Designing a nanobody against an ABC transporter domain-containing protein

The target was an ABC transporter domain-containing protein from a bony vertebrate, possibly just one domain of it. Its site combined helices and loops, mixing charged and hydrophobic side chains.

Target sequence: MGELTPVNGIRHAHRNLKIGYFSQHHVDQLDLNVCSIELLLNKFPGRNEEEYRHQLGGYGITGELATRPVASLSGGQKSRVAFAQMTMPW

Starting nanobody (VHH): QVQLVESGGGLVRPGGSLRLSCAASGSISDFFLMGWYRQAPGKQRELVARISRDGSIYYADSVKGRFTISRDNAKNAVYLQMNSLKPEDTAVYYCNARQLGRGTISYWGQGTQVTVSS

The predicted pose of the binder on its target:
């Protein structure tokens, strides 16, 4: 059972689609070269770059690891990015 | 209204070198990431190299040790030095810049052709 994420929920309510069953957005489907900072920004907008780097740094995602494509990270590093997302304040 | 213009492409023999330049209309210090992508005929566009605002650099495995990305704030440009070129490096090379706003904002140049052939 996936998390309800209304990415295209900014779209007008006039669409014929039922939003409740199409509300899931998978960032890995949109840009294979997205980095971890961009993932956090897209999910938790409104912070500056250093705040995202600080959050990722707490899980060992530092330096160029934070700006390389997430797809190029090891499985363990990808898990650390996921934990950074789940624990993001606000 | 950022514009990116690539230059420096051309025809070169295997083993040769080329230097690509990407000139930006805005200050390059304002971009979170700048980098180079390439696309060969019939293939997907792939990331070649990227440099972040803080100077951290990533290279695709296929170009490590042969390509060097750099930036020059005084000239407001990003460069890709390509050494030891191979036929498989033949592609259109695109400059890309990314800004952090409410989400990621991505800008692309029009591309410059690199052809490595005997």
């Amino acid at each position: 059972m996936g998390e309800l994420t209304p990415v295209n929920g900014i779209r007008h309510a006039h669409r014929n689609l039922k939003i409740g069953y199409f509300s899931q957005h998978h960032v890995d489907q949109l840009d294979l070269n997205v980095c971890s900072i961009e993932l956090l920004l897209n999910k938790f907008p409104g912070r500056n770059e250093e705040e995202y780097r600080h959050q990722l740094g707490g899980y060992g995602i530092t330096g160029e690891l934070a700006t390389r494509p997430v797809a190029s990270l090891s499985g363990g590093q990808k898990s650390r990015v996921a934990f950074a997302q789940m624990t993001m304040p606000w | 209204q950022v514009q990116l213009v690539e230059s420096g492409g051309g025809l070169v023999r295997p083993g040769g070198s080329l230097r690509l330049s990407c000139a930006a209309s805005g200050s390059i210090s304002d971009f979170f990431l700048m980098g180079w992508y390439r696309q060969a005929p019939g293939k997907q566009r792939e990331l070649v190299a990227r440099i972040s605002r803080d100077g951290s650099i990533y290279y695709a495995d296929s170009v490590k040790g042969r390509f060097t990305i750099s930036r020059d704030n005084a000239k407001n440009a990003v460069y890709l030095q390509m050494n030891s070129l191979k036929p498989e490096d033949t592609a259109v090379y695109y400059c890309n810049a990314r800004q952090l706003g409410r989400g990621t904002i991505s800008y692309w140049g029009q591309g410059t052709q690199v052809t490595v052939s005997s």

Every structure and binding outcome here was computed, and none was measured. Each variant was made from the running best and compared with it, and its mutations were carried forward only where stated. All mutations were in the binder.

The first variant was R102K+G103A in CDR3. R102 had only grazed target L41 and P45, and G103 target L41 and N42. The binder ended up with about the same predicted binding, so the start remained the running best. Both new residues stayed at the fringe, which probably explained the tolerance, although binder T104 lost its hydrogen bond to target E38.

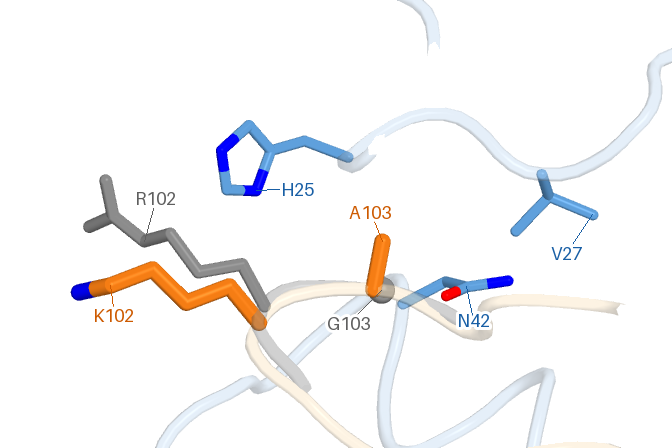
R102K+G103A near target H25, V27 and N42, with the old binder laid onto the new pose, old side chains gray, new ones orange and target residues blue. In every panel, a dashed line is a polar contact in that particular model; some don't hold up in repeat predictions, and the text doesn't count them.

In L100S+G101T, also in CDR3, the leucine had rested against target L41 and E49, while the glycine brushed L41. The computed verdict was much weaker binding. No reliable pose emerged. Serine may have been too small and polar to replace leucine, but the glycine had changed too.

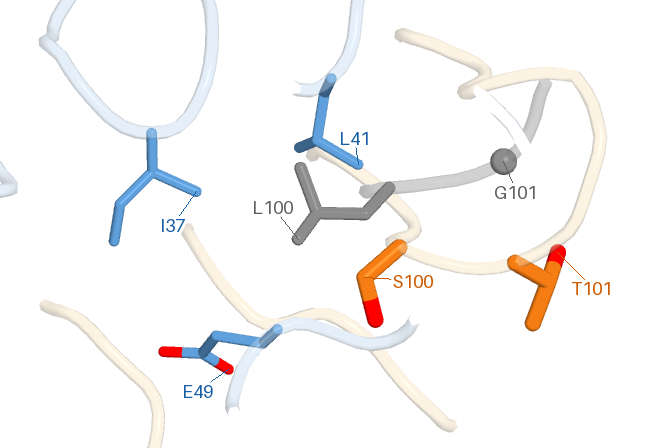
L100S+G101T beside target I37, L41 and E49.

D54Y+L100R replaced the same leucine along with a CDR2 aspartate that had formed a salt bridge with target R53. With this pair, engagement was expected to be severely impaired. Again the binder could not be placed with confidence. Both this variant and the previous one removed L100, hinting that target L41 needed a hydrophobic partner.

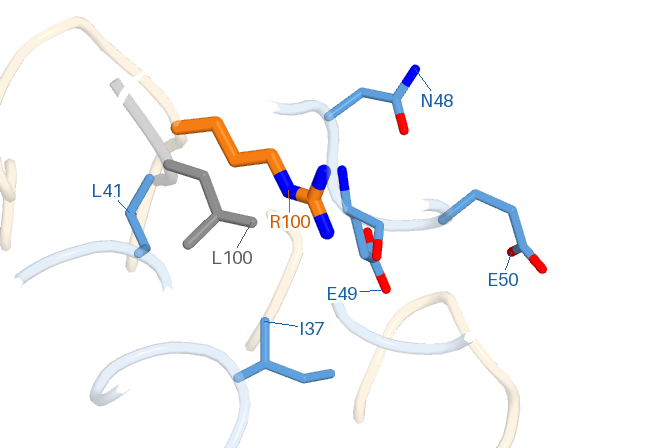
L100R laid onto the earlier design's pose, near target I37, L41 and E49.

R98K+R102V altered two CDR3 arginines: R98 had made salt bridges with target D31 and E38, whereas R102 was peripheral. Checked in silico, it looked like a downgrade. K98 held E38 but not D31, V102 stayed peripheral, and binder R50 lost its hydrogen bond to the backbone of target N33. Lysine's single amino group probably could not span two carboxylates as arginine's broad guanidinium had.

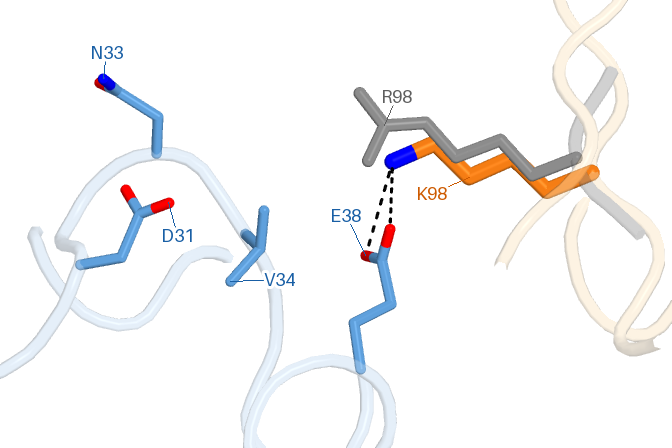
R98K with target D31, N33, V34 and E38.

In S56T+T104Y, S56 of CDR2 had lain against target E64, and T104 of CDR3 had hydrogen-bonded to target E38. The binder ended up with weaker predicted binding. T56 kept its contact, while Y104 spread over target V34, E38 and N42 without the hydrogen bond, and binder S52 left target T67. The bulky ring may have shifted the fit.

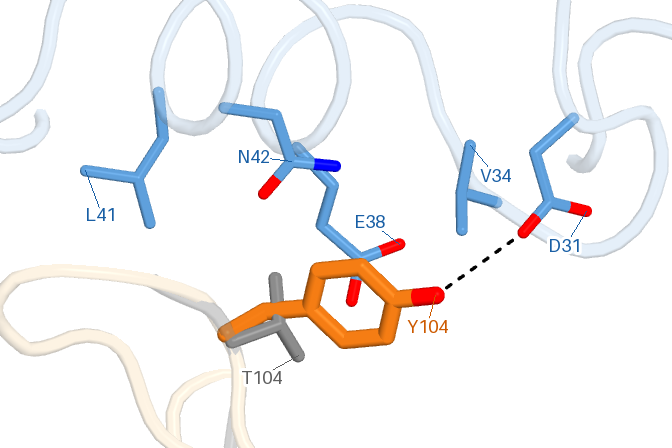
T104Y among target V34, E38 and N42.

S56D+Y58F changed that serine and a CDR2 tyrosine that had covered target R68, P69 and S72. The computed verdict was improved binding, and this became the running best. D56 stayed against target E64, and F58 against P69 and S72. Binder R50 gained packing on target P69, and binder R98 on target E38, although T104 lost its hydrogen bond to E38 and binder D54 approached the like-charged target E49. Closer packing may have outweighed those costs, but neither mutation could be credited alone.

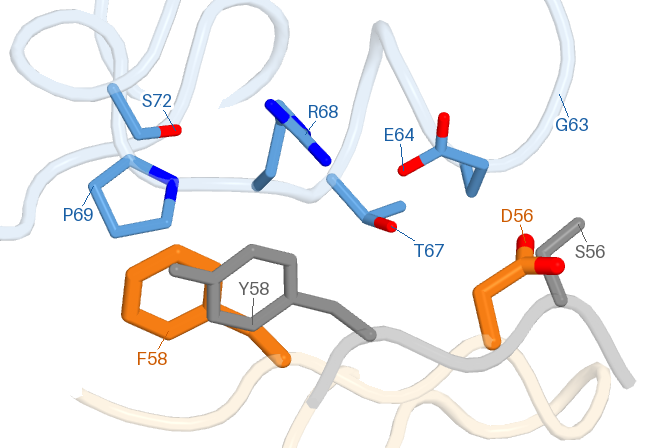
S56D+Y58F with target E64, R68, P69 and S72.

F58L+T104V removed the ring lying on target P69 and S72, and a threonine that now hydrogen-bonded to target N42. With these mutations, engagement was expected to be greatly impaired. L58 met target R68 instead, and V104 touched target E38 but made no bonds to N42. Losing either a flat face against proline or a hydroxyl could have been responsible.

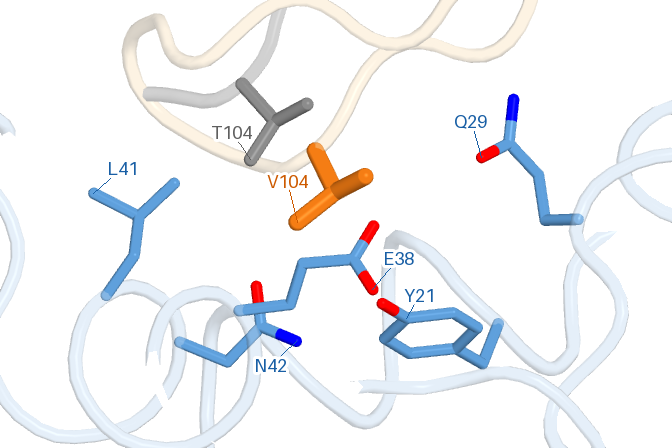
T104V near target E38, L41 and N42.

G101V+R102V changed two CDR3 residues that had skimmed target L41 and, for R102, P45. In silico, this looked like a step down. V101 still skimmed L41, V102 had no stable contact, and binder T104 lost a backbone hydrogen bond with target N42. Adjacent branched side chains may have restricted the loop's shape.

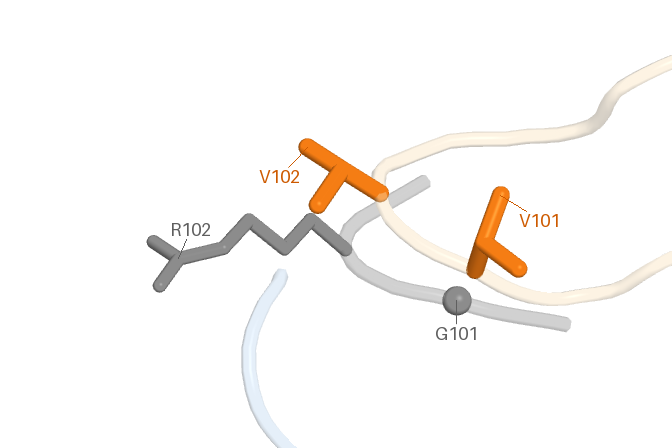
G101V+R102V, with no target residue close enough to be drawn.

F32H+G101R changed the same glycine and a CDR1 phenylalanine that had nestled among target C35, I37, E38, E49 and T67. The binder ended up with far weaker predicted binding. There was no trustworthy pose to inspect, but the smaller, more polar histidine plausibly suited this partly hydrophobic patch poorly.

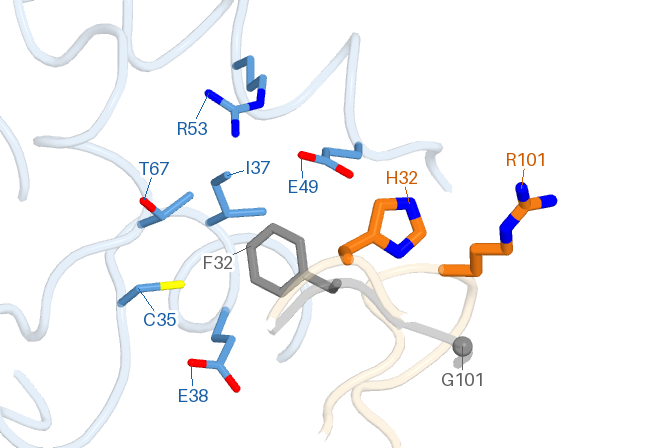
F32H+G101R with target C35, I37, E38, E49 and T67.

F32Y+R102K added a hydroxyl to that nestled ring and shortened the peripheral arginine. The modelled verdict was much worse binding. Y32 gained a hydrogen bond to target E38 but lost I37 and T67, and binder D54 lost its salt bridge to target R53. K102 remained marginal and had been tolerated earlier, so suspicion fell on the hydroxyl displacing the ring.

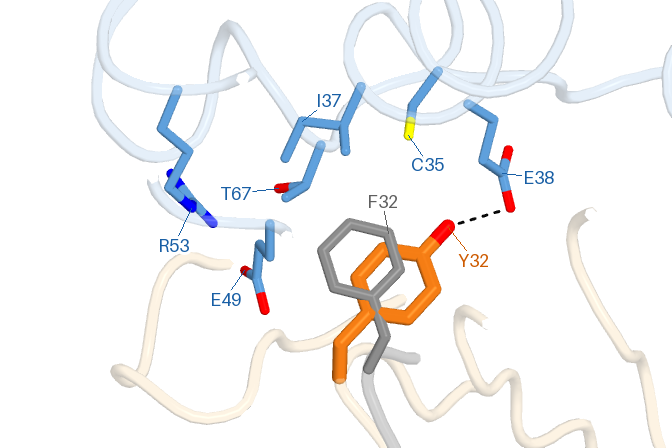
F32Y among target C35, I37, E38, E49 and T67.

F58I+G101S replaced the ring on target P69 and S72 and the glycine near target L41. Engagement was predicted to suffer greatly. I58 moved onto target E64 and R68, while S101 still only brushed L41. Like leucine before it, isoleucine abandoned P69 and S72, suggesting that this surface preferred an aromatic ring to hydrophobicity alone.

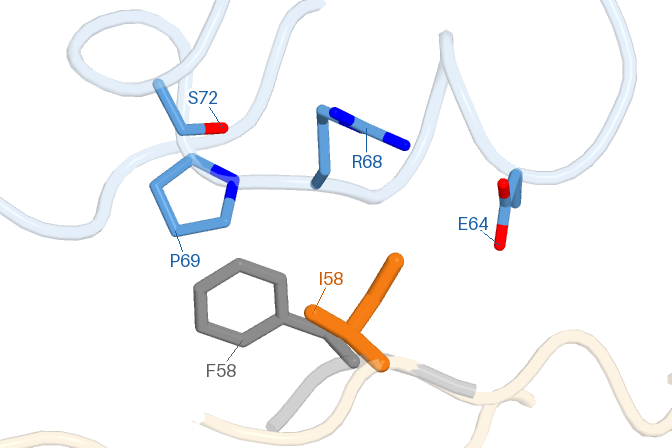
F58I beside target E64, R68, P69 and S72.

In D54R+T104S, the aspartate had paired with target R53 while sitting near the acidic target E49, and the threonine had contacted target E38 and N42. Checked computationally, the pair looked like an upgrade and became the running best. R54 formed a salt bridge with target E50 and lay against target R53 despite their like charges. S104 hydrogen-bonded to target E38 and made a backbone-to-backbone bond with target V27. A better match to the acidic patch, a closer approach by CDR3, or both may have helped.

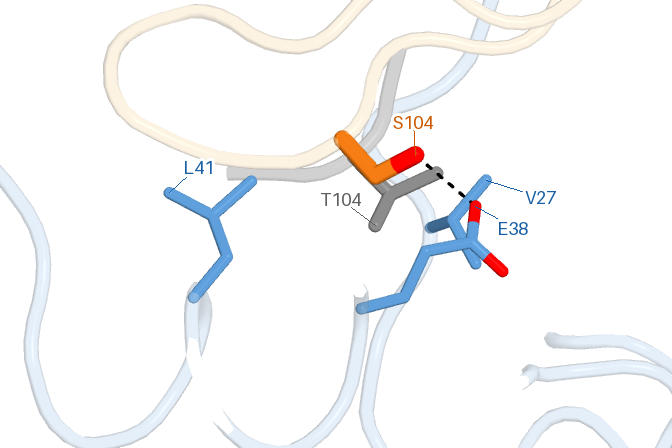
T104S near target V27, E38 and L41, with the old binder laid onto the new pose.

R53S+S106E changed the binder's own R53, in CDR2, which had a salt bridge to target E49, and S106 in CDR3, whose backbone had bonded to that of target H25. The binder ended up binding worse in the prediction. S53 hardly reached E49, E106 had no lasting contact, and binder S104 no longer packed against target V27. Either mutation could have been at fault.

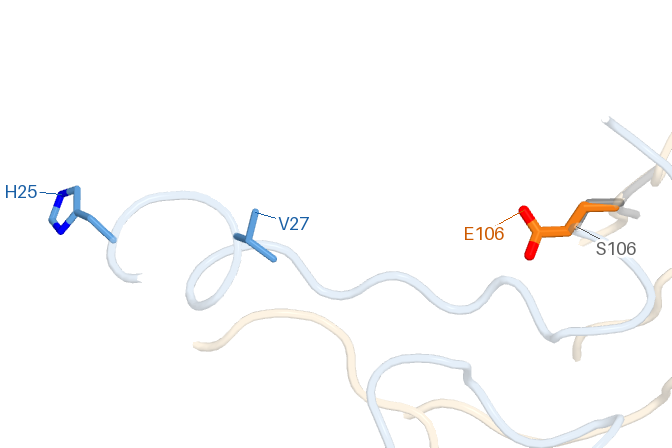
S106E with target H25 and V27.

In L33A+I57P, L33 of CDR1 had leaned on target T67, and I57 of CDR2 had grazed target E64. The computed verdict was a large loss of binding. A33 lost its contact, P57 remained marginal, and binder F32 came away from target I37 and E49. The leucine may have braced its neighbor, or proline may have distorted the CDR2 backbone.

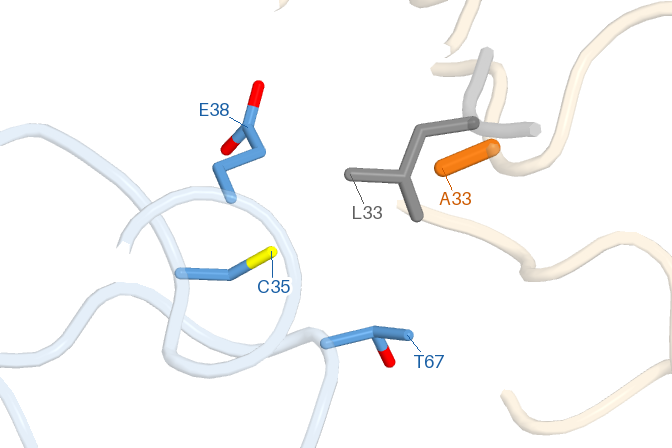
L33A near target C35, E38 and T67.

R53S+G101R replaced the arginine paired with target E49 and the glycine beside target L41. Engagement was expected to be roughly preserved, and the running best stood. Both new residues touched those partners only lightly. The salt bridge thus seemed dispensable, pointing to S106E as the earlier problem, unless R101 compensated in a way the contacts did not show.

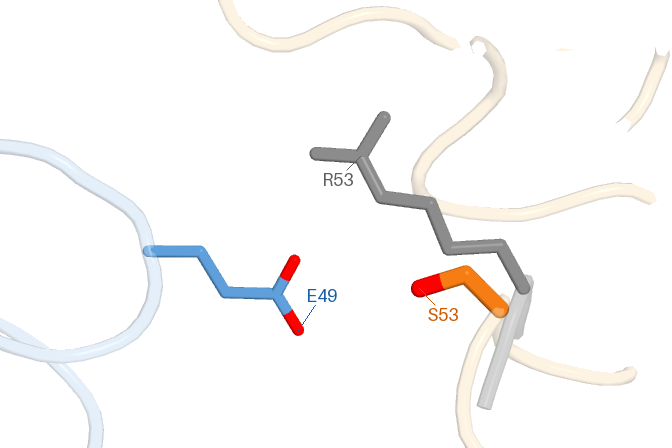
R53S beside target E49.

S104N+Y107I changed the CDR3 serine bonded to target V27 and E38 and a tyrosine resting on target Q24. In silico, it looked like a major downgrade. N104 only grazed target V34, and I107 found no steady partner. Binder R98 also lost its salt bridge to target D31, and binder R50 its bond to target N33, suggesting that the disturbance had spread.

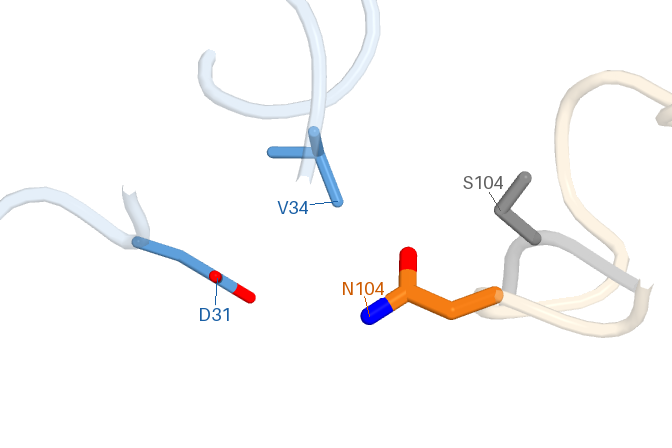
S104N near target D31 and V34, with the old binder laid onto the new pose.

The best design overall carried D54R+S56D+Y58F+T104S. It was predicted to bind far better than the start, with a confidently modelled interface.

Final sequence: QVQLVESGGGLVRPGGSLRLSCAASGSISDFFLMGWYRQAPGKQRELVARISRRGDIFYADSVKGRFTISRDNAKNAVYLQMNSLKPEDTAVYYCNARQLGRGSISYWGQGTQVTVSS

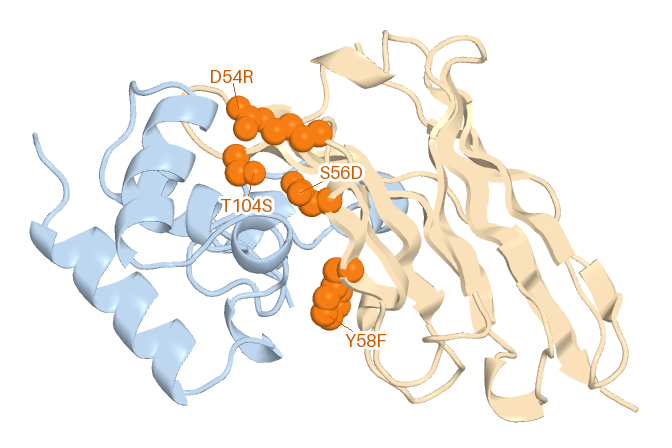
The whole final complex, with the target pale blue, the binder pale orange and the side chains that differ from the start as orange spheres.

The predictions favored three hydrophobic anchors on the binder: phenylalanine at 32 against target C35, I37 and T67, an aromatic ring at 58 over target P69, and leucine at 100 on target L41. Around them, they favored arginine at 98 bridging target D31 and E38, and a small serine at 104 where CDR3 met the target backbone. The best design also placed arginine at 54 by target E50 and aspartate at 56 in a salt bridge with target R53, and it retained binder L33, R50, S106 and Y107. Because mutations came in pairs, these individual preferences remained inferences.

Binder positions 53 and 101 to 103 tolerated some change, though not valines at both 101 and 102. The predictions argued against polar replacements at 32 or 100, aliphatic ones at 58, lysine at 98 and larger side chains at 104, as well as changes that pulled CDR3 away from target H25 and V27.